A methionine set between a glutamate and an aspartate marks this site on a Bacillaceae thioesterase, where the binder, a nanobody, meets the end of a helix. None of these designs has been made or assayed; structures and binding effects alike are predictions.

Target sequence: METIFTLQTQKEDIDSLGHVNNCRYVKFLEDARVNWYEKCGLSLNDFQEMDIGTVVLKMEVLYLKEATLGDHLKVITRPEFLGNTSFVFKQDIYNQFDEHITDAKVTMVMFDTLLRKSIKVIDQFAQYFK

Starting nanobody, numbered sequentially along the chain rather than by an antibody scheme: QVQLQESGGGLVQAGGSLRLSCAASGTIADYKYAGWYRQAPGKEREFVATILRSGKAFYADSVKGRFTISRDNAKNTVYLQMNSLKPEDTAVYYCAVSDTVSRDDGYWGQGTQVTVSS

Computed backbone of the complex, before any changes:
């Protein structure tokens, strides 16, 4: 399942050089992953009821082109790889001109918040990794 | 320790319906998760449906809108209502319960055969 998450850059995203701060791209990627989970049917309340969470193990980010204030960005998130307790997203950011802004691979770990250990990826996510 | 027994499988024509039942020897309400899985010949076991203690249900995309999972804690039973059956639904169906989403602590039934003819 591929999702598209859209946003417009705001003042708080912009550094003193007039460009989107590199840490803000990481937040955009995170917000897009939250949207992906919601498209699987899981809200924050569901995560709490299930006593689960996801944590980032590894993030590989290429900053291909700068974004500036008022840009309309699309964050595309798709399943890339399924491990036992881990899963990988391919995430790409494009601007309003369809220029490739960011290329990312994000390795997630499924986590049990009560036992505080990694667990097998839940079926609700795993079904989309094939 | 709980033992699970599925029933209600059989042969049905495409477009037909079946209702699977999963009876438990222990208290099903003690488990956070109950679910149905299926395995067709030569394929890996795949997720069909899960129901939380709250009653919220999740479905595989291939069955969404056609299948309904439910549980009756008073009868200690989990159900799978299967409507608009297709030949590709042919499989052995397994019931499972678990206290975590980890499959390591889950209990599984022996399975019931569902065959959908065209």
């Amino acid at each position: 399942m591929e999702t598209i998450f859209t946003l417009q850059t705001q003042k708080e995203d912009i550094d003193s050089l007039g460009h989107v701060n590199n840490c803000r791209y990481v937040k955009f990627l995170e917000d897009a992953r939250v949207n992906w989970y919601e498209k699987c049917g899981l809200s924050l309340n569901d995560f709490q009821e299930m006593d689960i969470g996801t944590v980032v193990l590894k993030m590989e980010v290429l900053y291909l082109k700068e974004a500036t204030l008022g840009d309309h960005l699309k964050v595309i998130t798709r399943p890339e790889f399924l491990g036992n307790t881990s899963f990988v997203f391919k995430q790409d950011i494009y601007n309003q001109f369809d220029e490739h802004i960011t290329d990312a691979k994000v390795t997630m770990v499924m986590f049990d918040t009560l036992l505080r250990k990694s667990i097998k990826v839940i079926d609700q996510f795993a079904q989309y990794f094939k | 320790q709980v033992q699970l027994q599925e029933s209600g499988g059989g042969l049905v024509q495409a477009g037909g319906s079946l209702r699977l039942s999963c009876a438990a020897s222990g208290t099903i309400a003690d488990y956070k998760y109950a679910g149905w899985y299926r395995q067709a010949p030569g394929k890996e076991r795949e997720f069909v449906a899960t129901i939380l203690r709250s009653g919220k249900a999740f479905y595989a995309d291939s069955v969404k809108g056609r299948f309904t999972i439910s549980r009756d804690n008073a009868k200690n039973t989990v159900y799978l209502q299967m409507n608009s059956l297709k030949p590709e639904d042919t499989a052995v169906y397994y019931c499972a319960v678990s206290d975590t989403v980890s499959r390591d602590d889950g209990y599984w039934g022996q399975g019931t055969q569902v065959t959908v003819s065209s």

The nanobody's CDR1 and CDR2 gather around that methionine, Met50, and the target's acidic Asp46, Glu49 and Asp51. CDR3 covers a cluster of target isoleucines, while framework residues Tyr37, Phe47 and Asp61 meet the target helix carrying Asp123, Gln127 and Tyr128. This design is the initial running best, and mutations carry forward only when a mutant improves on the running best.

The first mutant combines K32R and G106A. Binder Lys32 forms a salt bridge with target Asp51, and Gly106 has no stable contact. Applied to the running best, the pair is predicted to disfavor binding. Arg32 keeps the bridge and adds a hydrogen bond to the target's Glu49 backbone, while Ala106 gains nothing, so the contacts do not explain the loss.

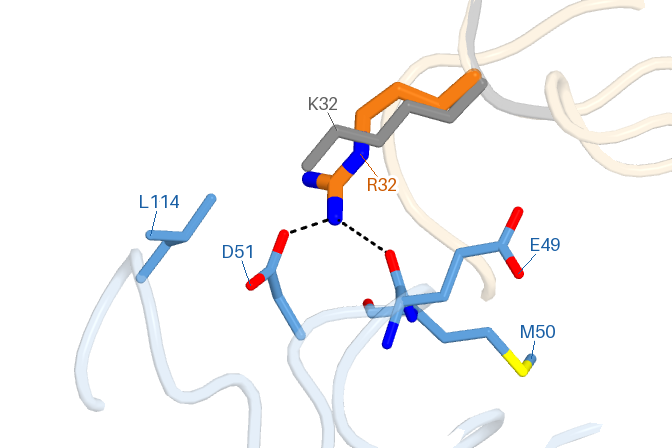
K32R beside target Glu49, Met50 and Asp51, with the old side chain gray, the new one orange and target residues blue. Dashes in these pictures mark polar contacts in a single prediction; the description keeps to bonds found in a majority of the models.

F58I, Y59R and S102L come next. Binder Phe58 rests against target Leu42, Asp46 and Gln124, Tyr59 grazes target Gln127, and Ser102 has no lasting partner. Once these mutations are made, the modelled interaction is severely undermined. No reliable pose emerges, possibly because a branched isoleucine cannot cover the same surface as a flat ring.

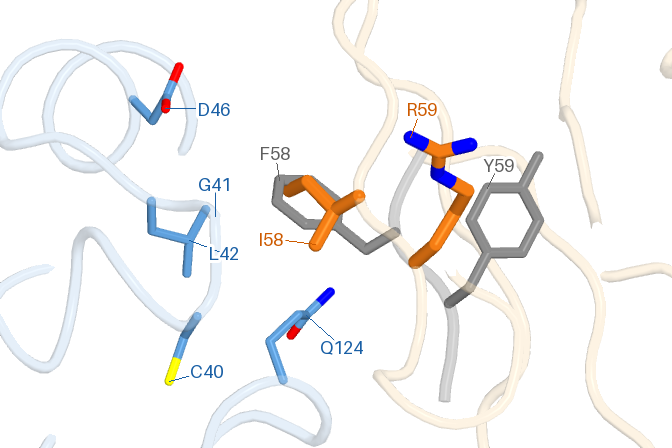
F58I and Y59R near target Leu42, Asp46 and Gln124.

Y33K, S54D and K56Y replace binder residues that hydrogen-bond to target Met50, Glu49 and Gly41, respectively; Lys56 also pairs with target Asp46. This mutant is expected to engage the target far less tightly than the running best does. Its placement is uncertain, but removing a salt bridge and adding a carboxylate beside an acidic helix are plausible costs.

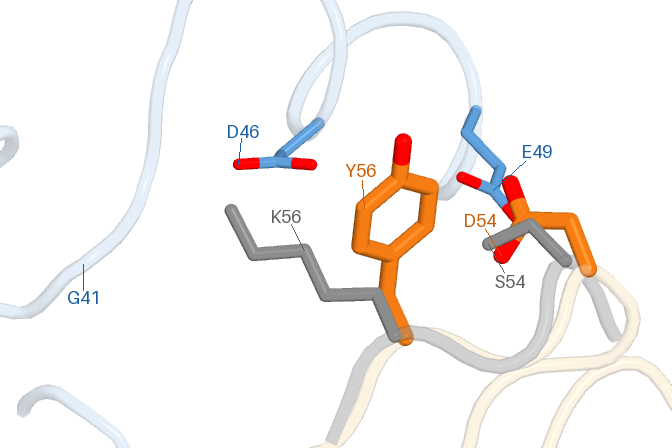
K56Y and S54D, laid onto the earlier design's pose, with target Gly41, Asp46 and Glu49.

S54N and T100E alter binder Ser54, which hydrogen-bonds to target Glu49 through both backbone and side chain, and Thr100, which has no regular partner. Together they are computed to disfavor binding. Asn54 keeps only the side-chain bond, and binder Leu52 loses its packing against Glu49. Glu100 reaches target Leu115 and pairs with Lys117, but repulsion from nearby target Asp112 may offset that gain.

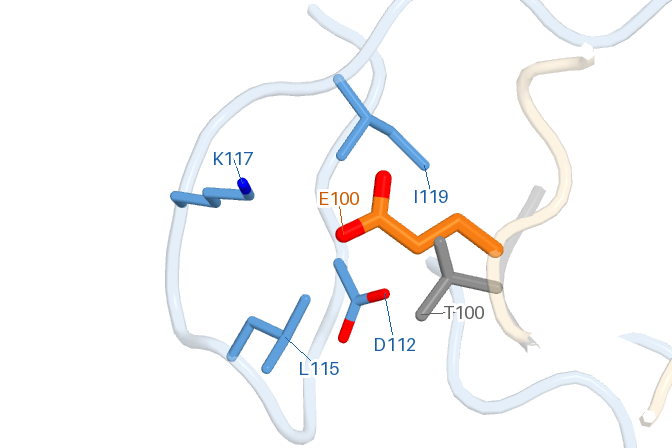
T100E among target Asp112, Leu115 and Lys117.

Y33F, F58G and Y59F change the binder rings that meet target Met50, Leu42 and, faintly, Gln127. With these in place, the predicted interaction is greatly weakened, and the model settles on no dependable pose. Glycine removes the Phe58 ring altogether, a likely cost, though the missing tyrosine hydroxyls could also matter.

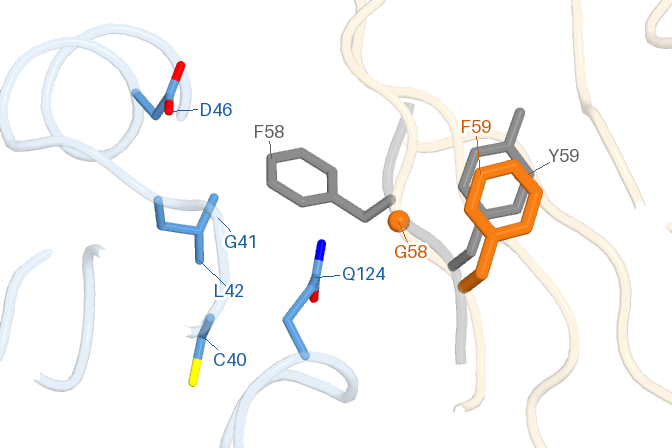
F58G and Y59F near target Leu42, Asp46 and Gln124.

Another mutant carries K56R, D99R and V101P. Binder Lys56 links to target Gly41 and Asp46, Asp99 has no stable contact, and Val101 sits on target Ile52, Ile119 and Ile122. The mutant is predicted to engage the target more tightly and becomes the running best. Arg56 preserves the hydrogen bond and salt bridge, Pro101 covers the same isoleucines, and Arg99 finds no partner. Elsewhere, binder Lys32 gains a bond to the target's Glu49 backbone and Phe58 reaches Met50, while Ser54 loses its backbone bond. Proline may stiffen CDR3, and extra positive charge may suit the acidic site, but neither effect is isolated.

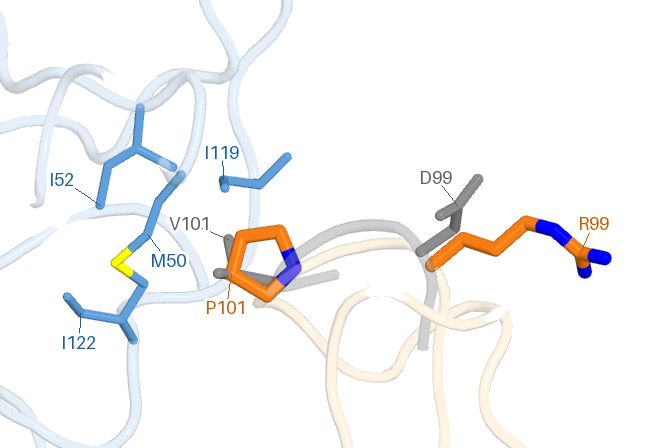
V101P and D99R with target Ile52, Ile119 and Ile122.

K32Y, S54F and S102D replace the binder's links to target Asp51 and Glu49, along with a serine that now leans on target Lys120. Applied to the running best, they strongly disfavor predicted binding. No trustworthy pose results; bulky rings are probably poor substitutes for a cation and a small hydroxyl facing carboxylates.

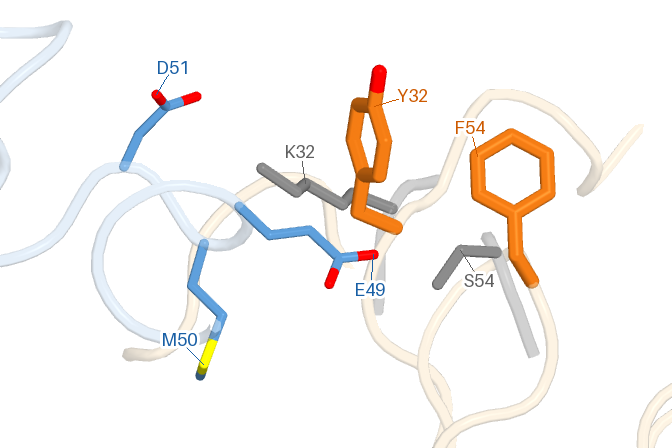
K32Y and S54F beside target Glu49, Met50 and Asp51.

S54D and S102K put charges in place of the binder serines touching target Glu49 and Lys120. Once they are made, the computed interaction is badly undermined. The binder cannot be placed with confidence, but in the earlier arrangement each new side chain would face a like charge, which suggests repulsion.

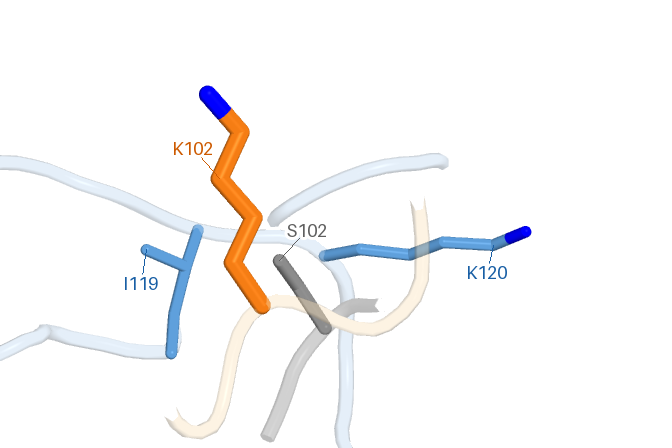
S102K beside target Ile119 and Lys120.

K32T and Y59K change the binder lysine that holds target Glu49 and Asp51 and the tyrosine that brushes target Gln127. The binder bearing them is expected to hold the target far less tightly. Thr32 only skims Glu49, Lys59 remains marginal, and binder Phe47 loses Gln127. The missing Asp51 bridge is a likely contributor, and a new bridge from binder Asp104 to target Lys117 does not compensate.

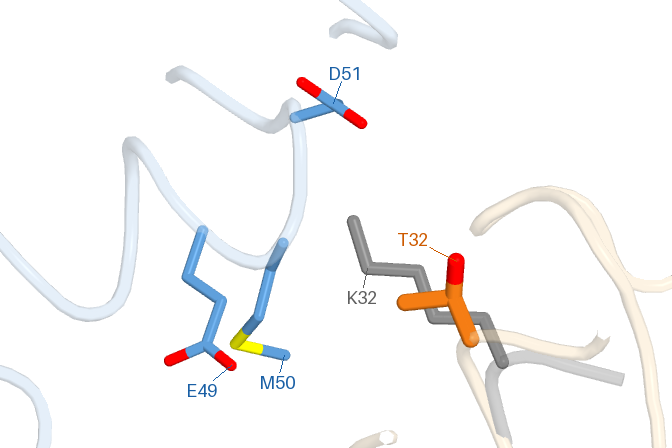
K32T beside target Glu49, Met50 and Asp51.

I28L and R103F alter binder Ile28, which has no persistent contact, and Arg103, which forms a salt bridge with target Asp123. The pair is predicted to favor binding and joins the running best. Neither new residue touches the target consistently, and the bridge is gone, so the contacts leave this gain unexplained.

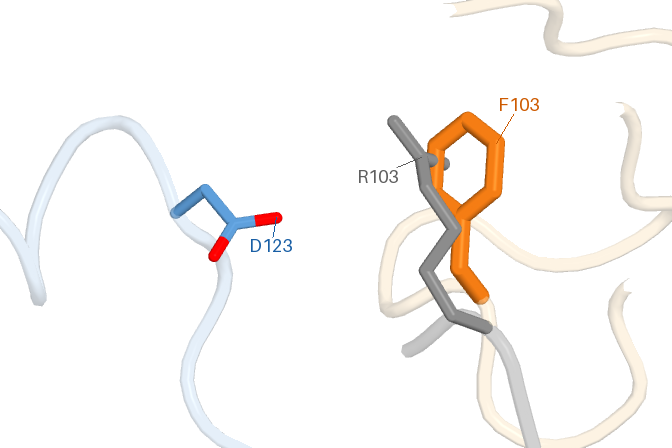
R103F with target Asp123.

D30R, S102A and D104E follow. Binder Asp30 has no stable contact, Ser102 rests on target Lys120, and Asp104 grazes target Ile119 and Lys120. Once these mutations are made, the modelled interaction is roughly preserved, and they are not kept. Ala102 still meets Lys120. The longer Glu104 lies against both target residues and bonds to the Lys120 backbone, without evident net benefit.

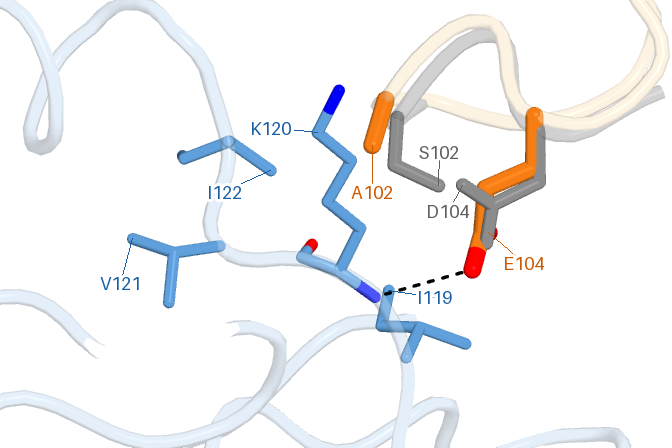
S102A and D104E along target Ile119, Lys120, Val121 and Ile122.

D30R and D104E also appear as a pair, changing the same unpartnered and lightly touching aspartates while leaving Ser102. This binder is predicted to engage the target about as tightly as the running best, which stays. Glu104 again bonds to the target's Lys120 backbone. Comparison with the previous mutant suggests that the Ser102 hydroxyl matters little.

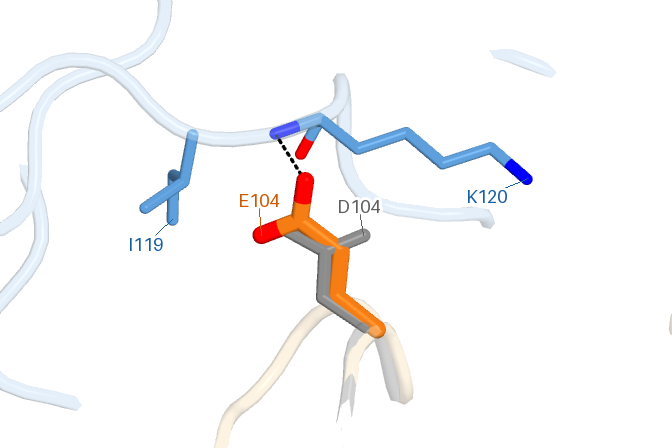
D104E beside target Ile119 and Lys120.

L52I and S54A change binder residues that both touch target Glu49, leucine by packing and serine by a hydrogen bond. Applied to the running best, they are computed to disfavor binding. The binder's new isoleucine meets target Met50 instead, and Ala54 hardly reaches Glu49. A looser hold on that glutamate is the probable cost.

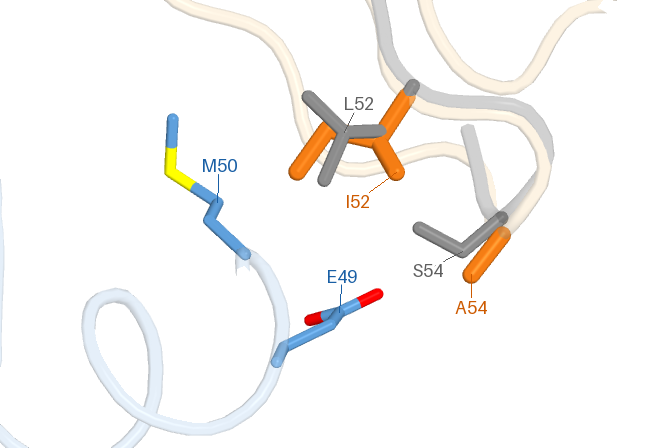
L52I and S54A beside target Glu49 and Met50.

K32S, S54G and P101S replace the binder's partners for target Asp51, Glu49 and the isoleucine cluster. Once they are made, the predicted interaction is undermined. Ser32 and Gly54 lose steady contact, and Ser101 only brushes the isoleucines. These polar and hydrophobic losses apparently outweigh a new salt bridge from binder Asp104 to target Lys120.

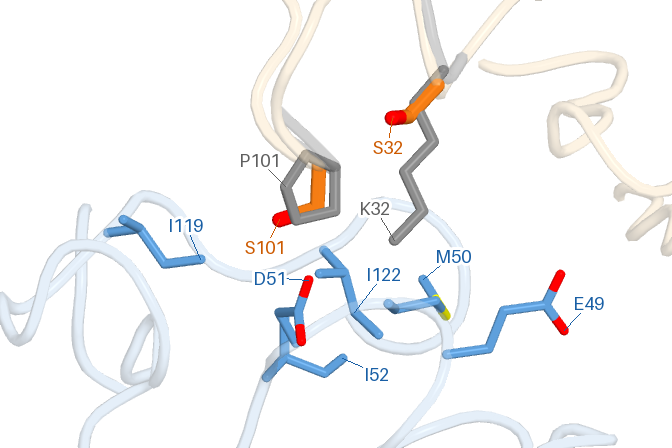
P101S and K32S with target Glu49, Asp51, Ile52, Ile119 and Ile122.

D30R, T100S and S102A change two binder residues without regular partners and the serine on target Lys120. The mutant is expected to bind about as tightly as the running best and is not carried forward. Ala102 keeps its packing and the other two stay free, consistent with an interface that has changed little.

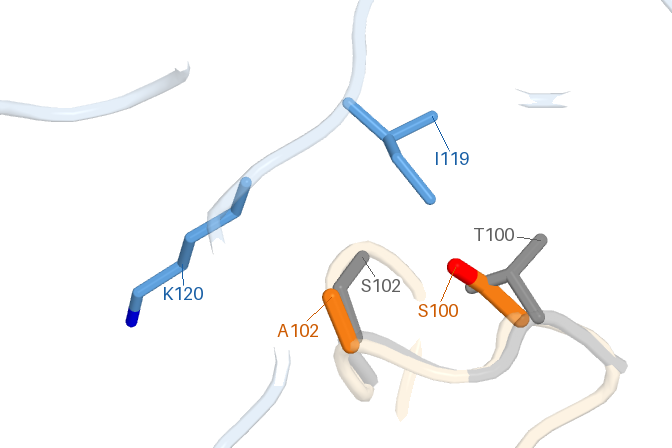
S102A and T100S near target Ile119 and Lys120.

S54R, F58K and D104W replace the binder's serine on target Glu49, its ring against target Leu42, Asp46, Met50 and Gln124, and its aspartate near target Lys120. Together they are predicted to disfavor binding strongly, leaving no credible pose. Lost ring packing or added bulk may override any attraction between the new cations and the acidic surface.

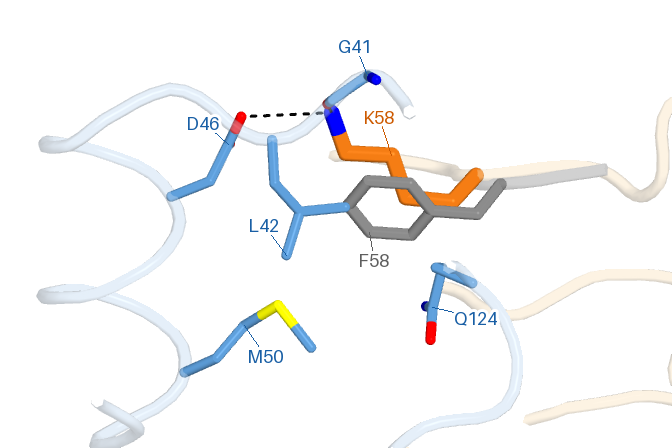
F58K among target Leu42, Asp46, Met50 and Gln124.

The overall best design carries I28L, K56R, D99R, V101P and R103F. It is predicted to bind far better than the start, with a confidently modelled interface.

Its sequence: QVQLQESGGGLVQAGGSLRLSCAASGTLADYKYAGWYRQAPGKEREFVATILRSGRAFYADSVKGRFTISRDNAKNTVYLQMNSLKPEDTAVYYCAVSRTPSFDDGYWGQGTQVTVSS

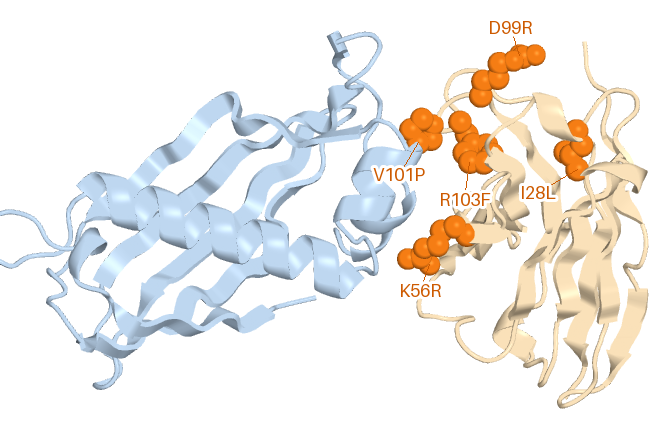
The whole final complex, with the target pale blue, the binder pale orange and side chains that differ from the start as orange spheres.

The predictions favor a binder that meets the acidic rim around target Met50 with well-placed partners: lysine at binder position 32 for Asp51, a small hydroxyl at 54 for Glu49, and a cation at 56 for Asp46. For packing, they favor aromatic rings at binder positions 33 and 58, leucine at 52, and a compact nonpolar residue such as proline at 101 over the target isoleucines. Binder position 102 accepts serine or alanine. Framework Tyr37, Phe47 and Asp61 hold the target's other helix, though no mutant tests them.

Because every mutant combines mutations, these preferences are inferences. The predictions argue against shortening binder Lys32, replacing Ser54, removing the Phe58 ring, or placing like charges opposite target Glu49 and Lys120.